Engineer: Let's work through a 66-residue minibinder against a DUF4625 domain-containing protein from Carboxylicivirga sediminis. These are the two chains, each numbered from its first residue.
Target: MTNPLYPGASAPFTIKAKRLEDGSITAVTNMKSIEAICIHKHTGTEIKKFFYDPTGETKEGYVNFHVPVDKMSITATMSEAETDALEEGTYDMMVVLRYYDARFEGGVRTAKYKALWFTIKKK
Starting binder: MKITEEERDEIVDEILSNPELREEFGEYITDDFIKFARKSNKAAAIQKAKDGDYYLDYEVEMTLNQ

Computed backbone of the complex, before any changes:
């Protein structure tokens, strides 16, 4: 099965953090921050970057995630225009979780994930 | 997999009473750390701390809803 994203489609994404210890979904407000970066795999070009900070801070060059009222996920969208403008190829959605862990410098651990991939095909 | 306040305090006391563990972790035992570590069991938390275990604590679930 390929993971196509059709040019011109609205592309909503949802992110949840699941604890490996017990499989439970944790509130996103427990994180220090969450980033997602859409990367064109072949070129390494960063297409769009998304940011969430429970304190409400923003990050230059990043679009803020939307947080549903239950705080058990974060969401973002690539617009119709954005998906229509994508070059042909494979794209990786890289997610960066920063969370509190006393074992690490500054009390924060950074974990990176290749959370999703999709393909763009042009006629 | 929540720990009680009593279990958390026992873990903190064990770390602070052991010079090797205290040297490694005593400076990092903060209210914020305890708040996020409440689900850790005592033995696993100590073992991870001693081993410098870098296994992930979370996985990410991401979906495309087109």
């Amino acid at each position: 099965m390929t993971n196509p994203l059709y040019p011109g489609a609205s592309a909503p994404f949802t992110i949840k953090a699941k604890r490996l210890e017990d499989g439970s979904i944790t509130a996103v407000t427990n994180m220090k921050s969450i980033e997602a970066i859409c990367i064109h795999k072949h070129t390494g070009t960063e297409i769009k970057k998304f940011f969430y900070d429970p304190t409400g801070e923003t990050k230059e060059g990043y679009v803020n995630f939307h947080v549903p009222v239950d705080k058990m996920s974060i969401t973002a969208t690539m617009s119709e225009a954005e998906t229509d403008a994508l070059e042909e190829g494979t794209y990786d959605m890289m997610v960066v979780l920063r969370y509190y862990d006393a074992r690490f410098e500054g009390g924060v651990r950074t974990a990176k994930y290749k959370a999703l991939w999709f393909t763009i095909k042009k006629k | 997999m929540k720990i009680t306040e009593e279990e958390r305090d026992e873990i903190v006391d064990e770390i602070l009473s052991n010079p090797e563990l205290r040297e490694e972790f005593g400076e990092y035992i903060t209210d914020d750390f305890i708040k996020f570590a409440r689900k850790s069991n005592k033995a696993a938390a100590i073992q991870k701390a001693k081993d410098g275990d870098y296994y992930l604590d979370y996985e990410v679930e991401m979906t495309l809803n087109q």
How does the starting design sit?

Analyst: Mostly by laying its last strand along the target. Binder residues E59, E61, T63 and N65 pair backbone to backbone with target residues K18, K16, T14 and P12. Between them, the side chains of Y58, V60, M62 and L64 face the target. Y58 lies among R19, T26, M31, L97 and Y99; V60 meets V95, L97 and Y113; M62 covers F13, I15, M93, A115 and L116; L64 reaches L5, A11 and F13. Just before that strand, D57 forms salt bridges with the target's R103 and R109, and E59 and E61 both pair with K18. Every structure and every binding outcome we discuss is computed by a model, not measured in an experiment.

Engineer: The first step joins two substitutions, Y28F + D53E. Y28 is in a loop and D53 is on strand 3. What does the pair do to the interaction with the target?

Analyst: Nothing notable; the modelled interaction holds, and the parent stays as it is. Before the change, Y28 only grazes the target's F104 and D53 only grazes R103. Afterwards neither position keeps a lasting contact. Both substitutions are also mild: one removes a hydroxyl, the other lengthens an acid. Little was at stake at either site, which probably explains the flat result.

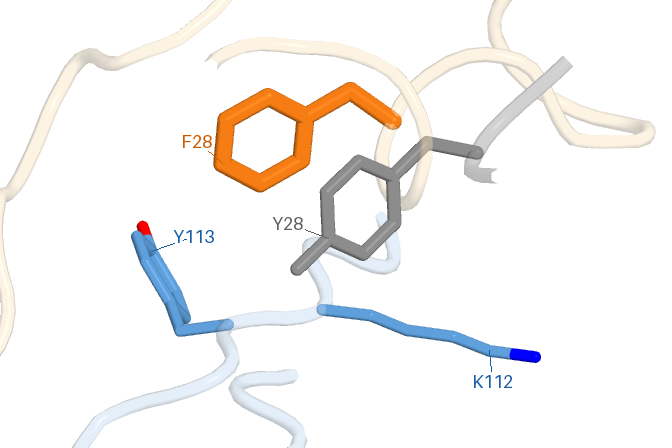
Close-up of Y28F, with the old side chain in gray, the new one in orange and the target's K112 and Y113 in blue. Each close-up shows one of several predicted models, with close polar atoms joined by dashes; only those that persist from model to model count as bonds in the text.

Engineer: Next is F36L, on strand 1. Does it reduce the binder's affinity for the target?

Analyst: No, predicted affinity seems steady, so the parent is kept. Neither F36 nor L36 touches the target. The modelled pose does shift, and E59 loses both its salt bridge and its packing with the target's K18. The prediction doesn't penalize that loss, and the contacts don't say why.

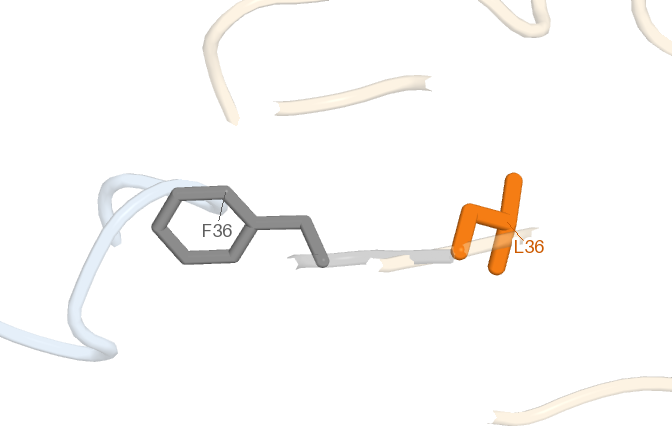
Close-up of F36L, where no target residue is near enough to be drawn.

Engineer: Now Y28D + Y58F. The second one is in the middle of the strand that lies on the target. What would you expect if the pair were tested?

Analyst: Expect roughly unchanged binding, according to the model; the parent stands. F58 stays among R19, T26, M31, L97 and Y99, adds A17, and keeps its backbone hydrogen bond to Y113. D28 merely brushes A102. The likely reason is that F keeps the aromatic ring, and the ring seems to matter more here than the hydroxyl.

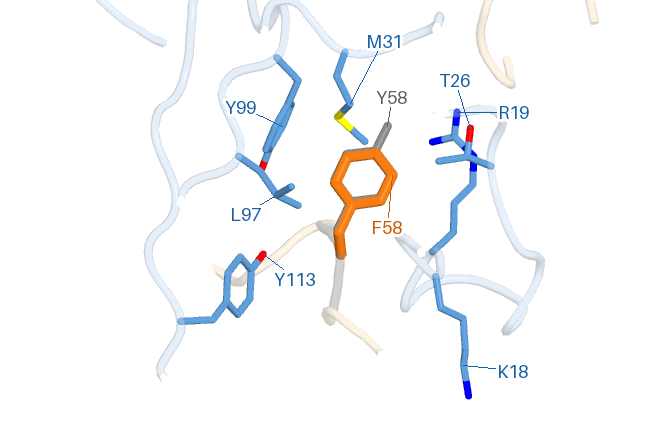
Close-up of Y58F with the target's K18, R19, T26, M31, L97, Y99 and Y113.

Engineer: Position 58 again, with a partner near the end of the chain: Y58N + N65W. Does this weaken binding?

Analyst: Yes, it is predicted to, and the parent remains. The model no longer settles on a trustworthy placement, so there are no new contacts to read. N58 would put a small polar group where a ring had been resting against M31, L97 and Y99, which plausibly costs packing. N65W changes at the same time, at a residue whose backbone pairs with the target's P12, so the blame can't be divided.

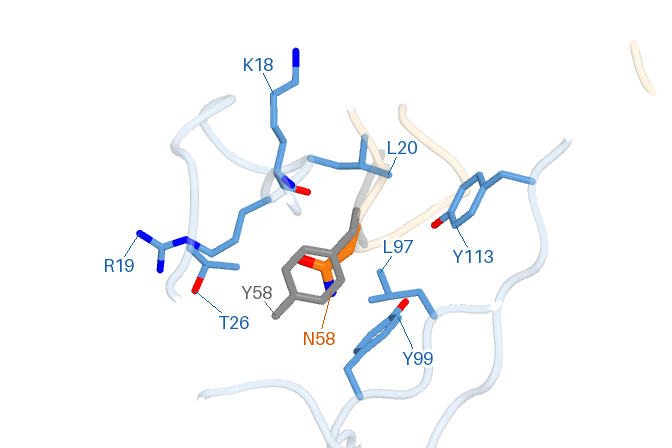
Close-up of Y58N with the target's K18, R19, L20, T26, L97, Y99 and Y113.

Engineer: Y54A is a single substitution on strand 3. What does it do to the interaction?

Analyst: Nothing notable; the interaction is predicted to hold, and the parent doesn't change. Y54 reaches the target's R109 through its backbone, and A54 comes only loosely near that residue. Nearby, D57 gives up its salt bridge with R109 and its side-chain hydrogen bond to Y99, but gains a backbone hydrogen bond to Y99. Since the listed contact at 54 comes from the backbone, the large side chain was probably contributing little.

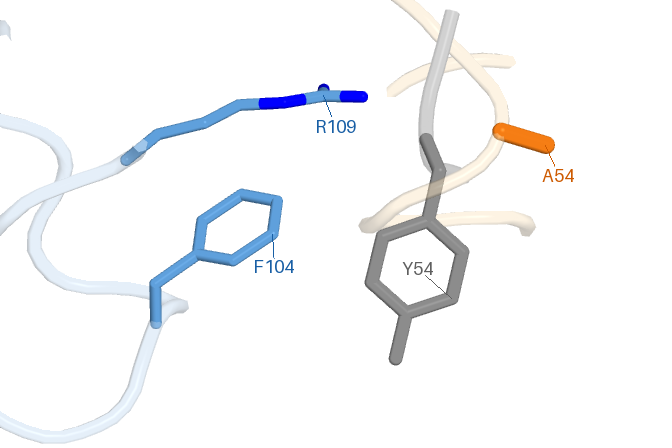
Close-up of Y54A with the target's F104 and R109.

Engineer: V60S, also alone, swaps a greasy side chain for a small polar one on strand 4. Does it reduce affinity?

Analyst: Yes, predicted affinity seems to decrease, so the parent is retained. V60 rests against the target's V95, L97 and Y113. With S60 the model loses its confident placement. The likely reason is polarity: serine offers much less hydrophobic surface to a patch that is itself largely hydrophobic. No other substitution shares this step, so the drop belongs to V60S.

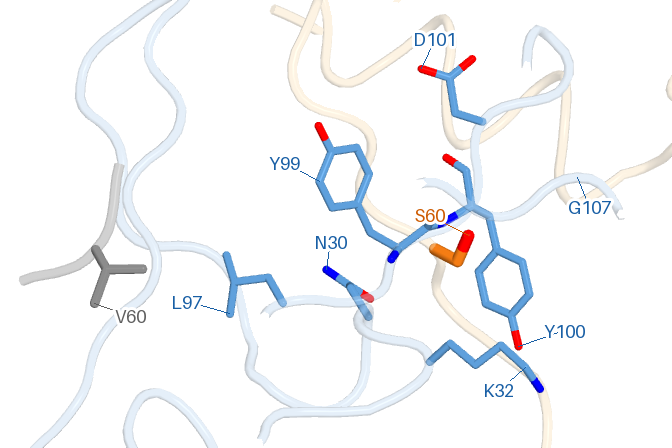
Close-up of V60S, laid onto the earlier pose, with the target's N30, K32, L97, Y99, Y100, D101 and G107.

Engineer: Then A49V + Y54W, on strands 2 and 3. What would you expect from a test?

Analyst: Roughly unchanged binding is the model's expectation, and the parent carries on. Position 49 has no lasting target contact with either side chain. W54 loses the backbone hydrogen bond to R109 and gains nothing lasting in return. Together with Y54A, this suggests that side-chain size at 54 matters little in this pose.

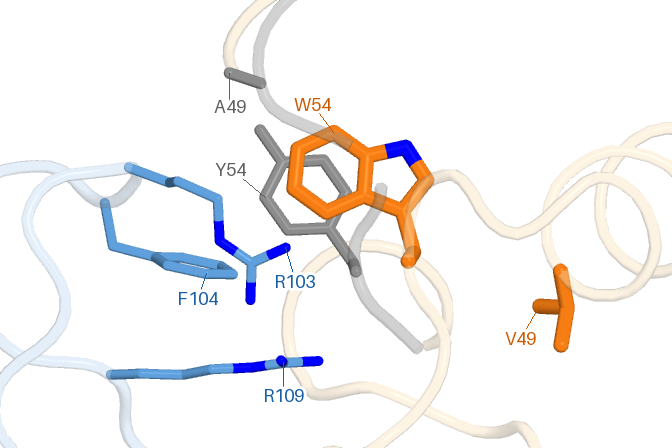
Close-up of Y54W and A49V with the target's R103, F104 and R109.

Engineer: A37G + A45V comes next, one in a loop and one on strand 2. Does it weaken binding?

Analyst: No, the prediction is that it strengthens it, and this pair becomes the new parent. Neither alanine touches the target beforehand. Afterwards the pose has shifted, and V45 pairs backbone to backbone with the target's K112 and also rests against it. Farther away, binder residues E24 and E27 form salt bridges with K114 and K41, although E27 also comes near the like-charged D92. The added contacts with lysines may account for the gain. G37 still touches nothing, and the two substitutions are never separated.

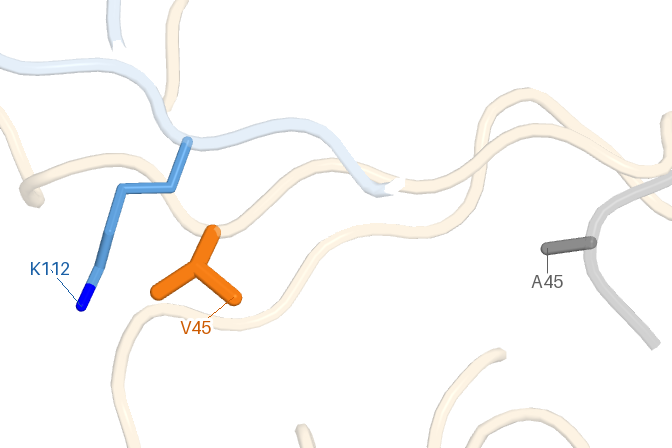
Close-up of A45V with the target's K112.

Engineer: On that new parent, T30S + F33Q changes a loop residue and a strand 1 residue. What does it do to the interaction?

Analyst: It tightens it, by a large margin in the prediction, and the pair is carried forward. Neither position has a lasting target contact before or after, so any effect must be indirect. Elsewhere, E24 gains a salt bridge with the target's K41 and packs against W117, while M1 reaches L20. E27 moves away from D92, which removes a like-charge approach, and Y28 gives up its contacts with D92 and M94. Better charge pairing around E24 and E27 fits the result, but it doesn't show which substitution caused the shift.

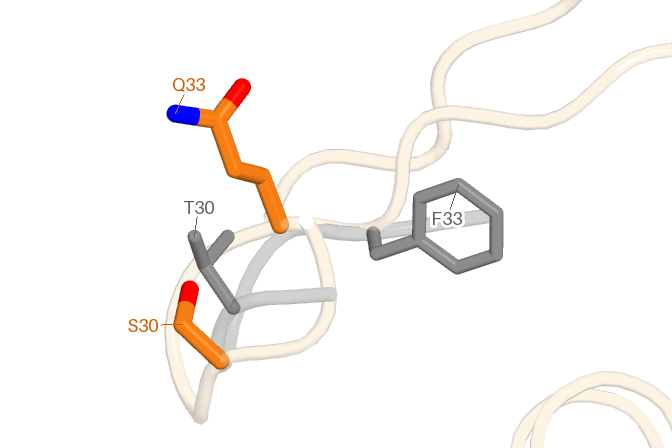
Close-up of T30S and F33Q, where no target residue is near enough to be drawn.

Engineer: Strand 2 is now against the target, so consider Q47W + A49K. Does that reduce affinity?

Analyst: Yes, predicted affinity seems to drop sharply, and the parent stays. In the parent, Q47 lies against F104, R109 and A111, and its side chain hydrogen-bonds to R109 and to the backbone of T110. A49 fits against R103 and F104. With both replaced, the model finds no reliable placement. Tryptophan is much bulkier and can't reproduce all of glutamine's polar contacts, a likely cost, though K49 also brings positive charge near R103.

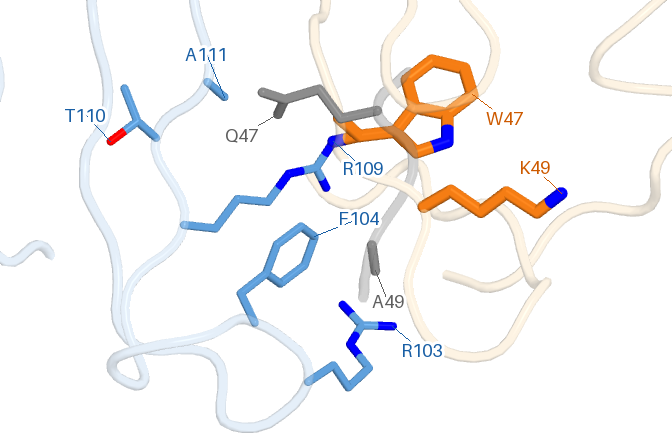
Close-up of Q47W and A49K with the target's R103, F104, R109, T110 and A111.

Engineer: S40E + Y58L returns to the Y58 site, this time with a greasy but non-aromatic side chain. What would you expect?

Analyst: Much weaker binding, as the model sees it, so the parent is kept. L58 still meets R19, M31 and Y99 and keeps its backbone bond to Y113, but it loses T26, L97 and the side-chain hydrogen bond to R19. Leucine has no ring, which fits the idea that this site prefers an aromatic. At the other end of the interface, E24 and F25 lose their contacts with W117, and E24 its backbone bond to K114. S40E, which has no lasting contact, may share the blame.

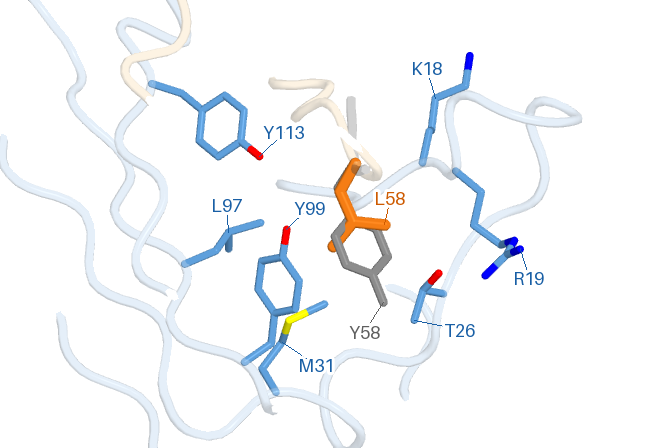
Close-up of Y58L with the target's K18, R19, T26, M31, L97, Y99 and Y113.

Engineer: Y58D + M62F puts an acid at 58 and an aromatic further along the same strand. Does it weaken binding?

Analyst: Yes, strongly, by the prediction; the parent holds its place. No dependable pose remains. An acid might suit the nearby R19, but it gives up the ring that rested against M31, L97 and Y99, probably a poor trade. M62F changes a second contact, the one over F13, I15, M93, A115 and L116, so its own effect stays unknown.

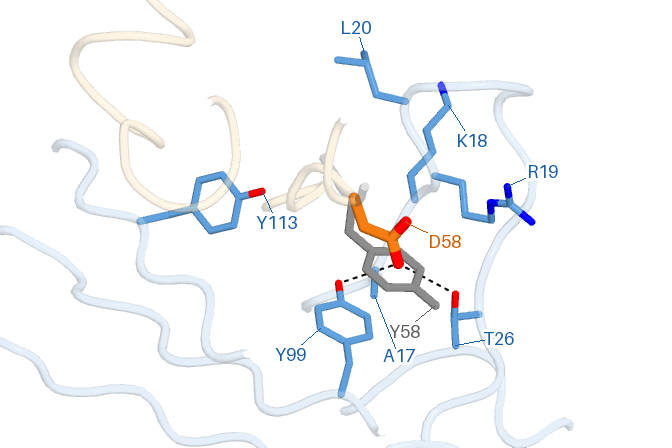
Close-up of Y58D with the target's A17, K18, R19, L20, T26, Y99 and Y113.

Engineer: A44V + K50E enlarges a strand 2 side chain and reverses a charge in the loop after it. What does it do?

Analyst: It loosens the interaction a great deal in the model, and the parent is unchanged. V44 actually gains packing against Y113. E50 keeps its backbone pairing with R103, but loses its packing there and now sits close to E105, another acid. That like-charge approach is a plausible cost. The contacts of E24 and F25 with W117 disappear here too, and A44V can't be ruled out as a contributor.

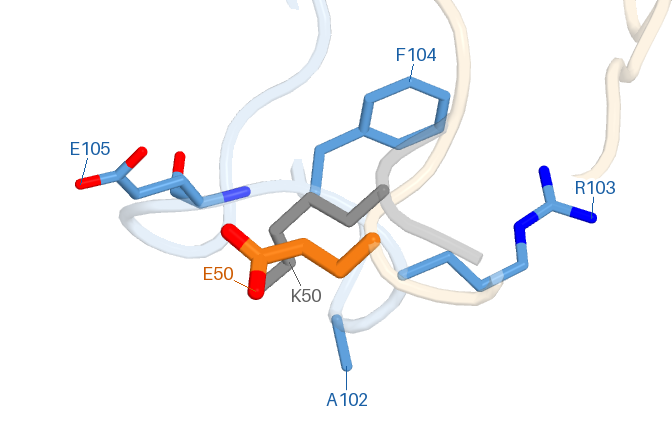
Close-up of K50E with the target's A102, R103, F104 and E105.

Engineer: K50N + D57E tries a neutral residue at 50 and a longer acid at 57. Does it reduce affinity?

Analyst: Yes, predicted affinity seems to fall a long way, so the parent stays. N50 picks up side-chain hydrogen bonds to the backbone of R103 and E105, yet loses its packing against E105. E57 keeps the salt bridge with R103 but drops the one with R109, and it approaches E21 as well as D101, both acids. That extra like charge may hurt. Like K50E, this step also removes the lysine's positive charge beside E105, but the two substitutions here can't be told apart.

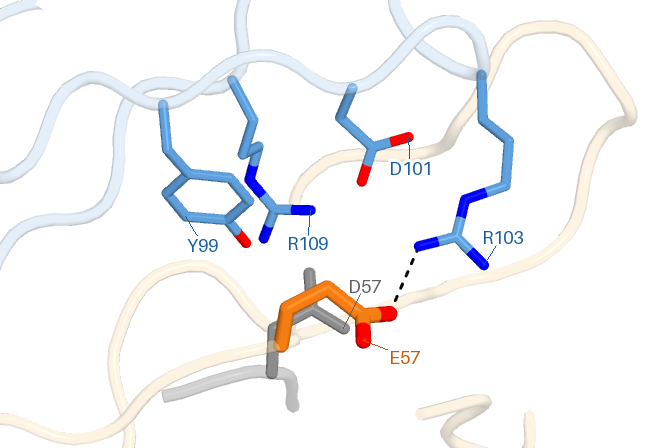
Close-up of D57E with the target's Y99, D101, R103 and R109.

Engineer: Back to strand 2 with Q47Y + A49D. The charge at 49 is now negative, next to R103. What would you expect?

Analyst: Expect much weaker binding, going by the model; the parent remains. Again there is no reliable pose. An acid near R103 should be welcome on charge alone, so charge at 49 doesn't explain both this step and Q47W + A49K. What they share is an aromatic in place of Q47, with its hydrogen bonds to R109 and T110, and a larger, charged residue in place of A49. Either could be responsible.

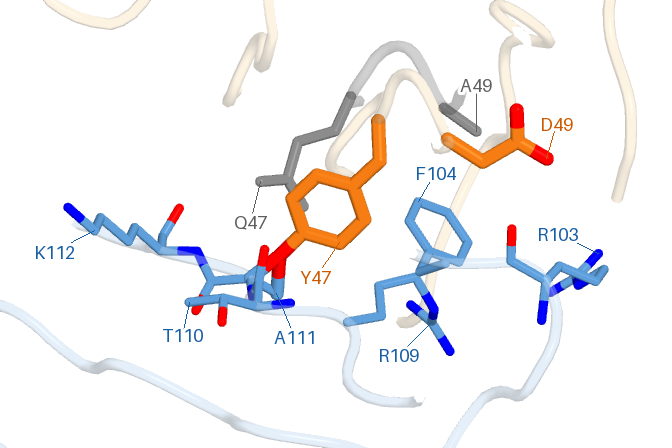
Close-up of Q47Y and A49D with the target's R103, F104, R109, T110, A111 and K112.

Engineer: R38M is a lone substitution in a loop that doesn't touch the target. Does it weaken binding?

Analyst: Yes, and the predicted drop is large, so the parent is kept. Neither R38 nor M38 has a lasting contact. Some contacts even appear: E20 pairs with K41, A44 meets Y113 and E61 meets K18. Against that, E24 and F25 once more lose W117, and E24 its backbone bond to K114. The contacts don't show how residue 38 brings this about.

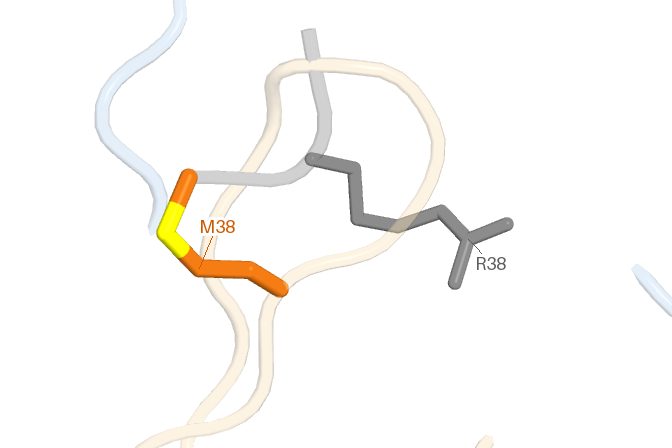
Close-up of R38M, where no target residue is near enough to be drawn.

Engineer: K48Y + Q66M pairs a strand 2 change with one at the very last residue. What does it do to the interaction?

Analyst: It loosens it severely, the model predicts, and the parent stands. K48 only brushes F104, whereas Q66 hydrogen-bonds through its side chain to the backbone of P4 and Y6 and rests against L5 and Y6. Methionine could still pack there but can't replace those hydrogen bonds, a likely part of the loss. The pose is no longer dependable, and K48Y isn't tested separately.

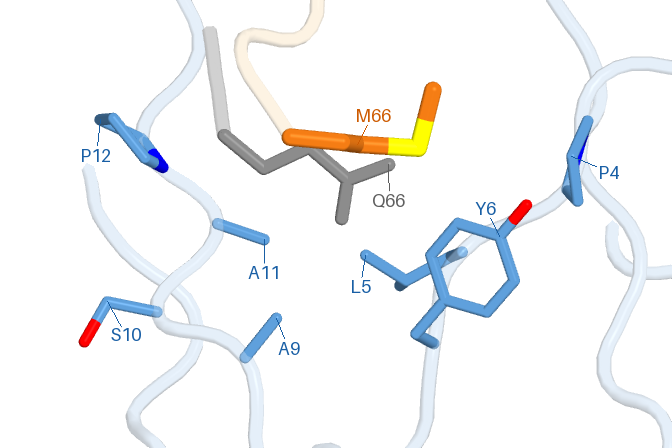
Close-up of Q66M with the target's P4, L5, Y6, A9, S10, A11 and P12.

Engineer: E61Q changes only a charge, on strand 4. Does it reduce affinity?

Analyst: Yes, predicted affinity seems to fall far, and the parent stays put. Q61 keeps the backbone pairing with K16 and even packs against K18. What goes is the negative charge close to two target lysines, which is a reasonable explanation. The E24 and F25 contacts with W117 are lost as well. This substitution is alone, so the drop is its own.

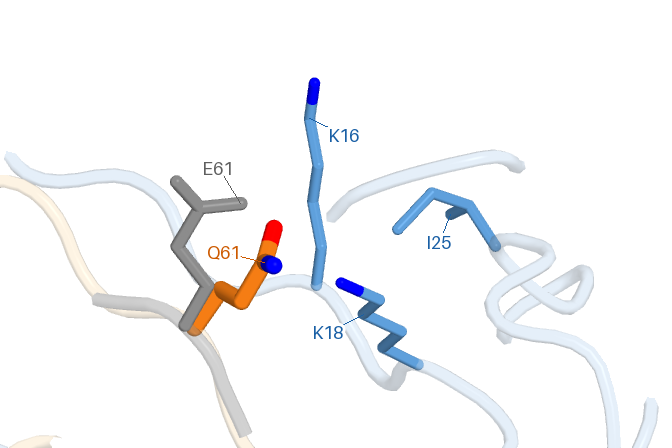
Close-up of E61Q with the target's K16, K18 and I25.

Engineer: A43T, on strand 2, adds a hydroxyl and a methyl group. What would you expect?

Analyst: Expect stronger binding, probably, by the model's estimate; A43T joins the parent. A43 rests against Y113. T43 instead packs against K114 and A115, and its side chain hydrogen-bonds to the backbone of K114. M62 also reaches V95. On the other side, N65 loses its packing with P12, and Q66 its hydrogen bond to P4. The new polar contact, with a little more surface, likely outweighs those losses.

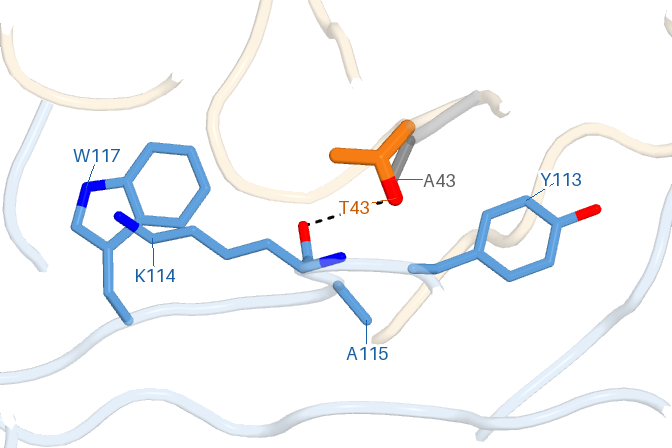
Close-up of A43T with the target's Y113, K114, A115 and W117.

Engineer: Which design is the overall best, then, and how does it compare with the start?

Analyst: It is the one carrying A37G + A45V, T30S + F33Q and A43T, and it is predicted to bind far better than the start.
Final binder: MKITEEERDEIVDEILSNPELREEFGEYISDDQIKFGRKSNKTAVIQKAKDGDYYLDYEVEMTLNQ

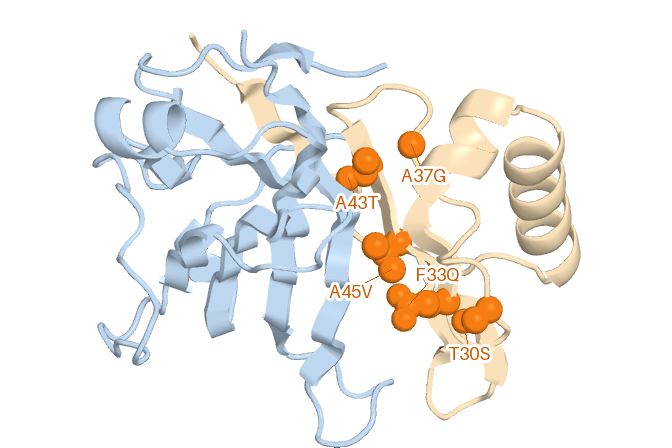
The whole final complex, with the target in pale blue, the binder in pale orange and the side chains that differ from the start as orange spheres.

Engineer: What does this target want from a binder?

Analyst: The predictions favor two strands against it. On strand 4, keep an aromatic at 58: F does as well as Y in the starting pose, while N, L and D all fall, though each alongside another change. Keep 60 hydrophobic, since serine alone costs binding in the model, and keep 61 acidic near K16 and K18, since E61Q alone is heavily penalized. M62 and L64 cover greasy target surface, but M62F is never isolated and L64 is never varied.

On strand 2, the predictions favor threonine at 43, valine at 45, glutamine at 47 and a small residue at 49. Avoid pairing an aromatic at 47 with a charged residue at 49. Lysine at 50, D57 facing R103 and R109, and Q66 at the chain's end also look worth keeping, though their replacements were tried only in pairs.

Engineer: And away from those strands?

Analyst: Keep E24 near K41 and K114, and F25 against W117; several of the steep predicted drops lose the W117 contacts. Position 54 tolerates A and, together with A49V, W, at least in the starting pose. But don't assume that a residue without contacts is free to change: R38M is predicted to cost a lot, and T30S + F33Q to help a lot, without any of those residues touching the target.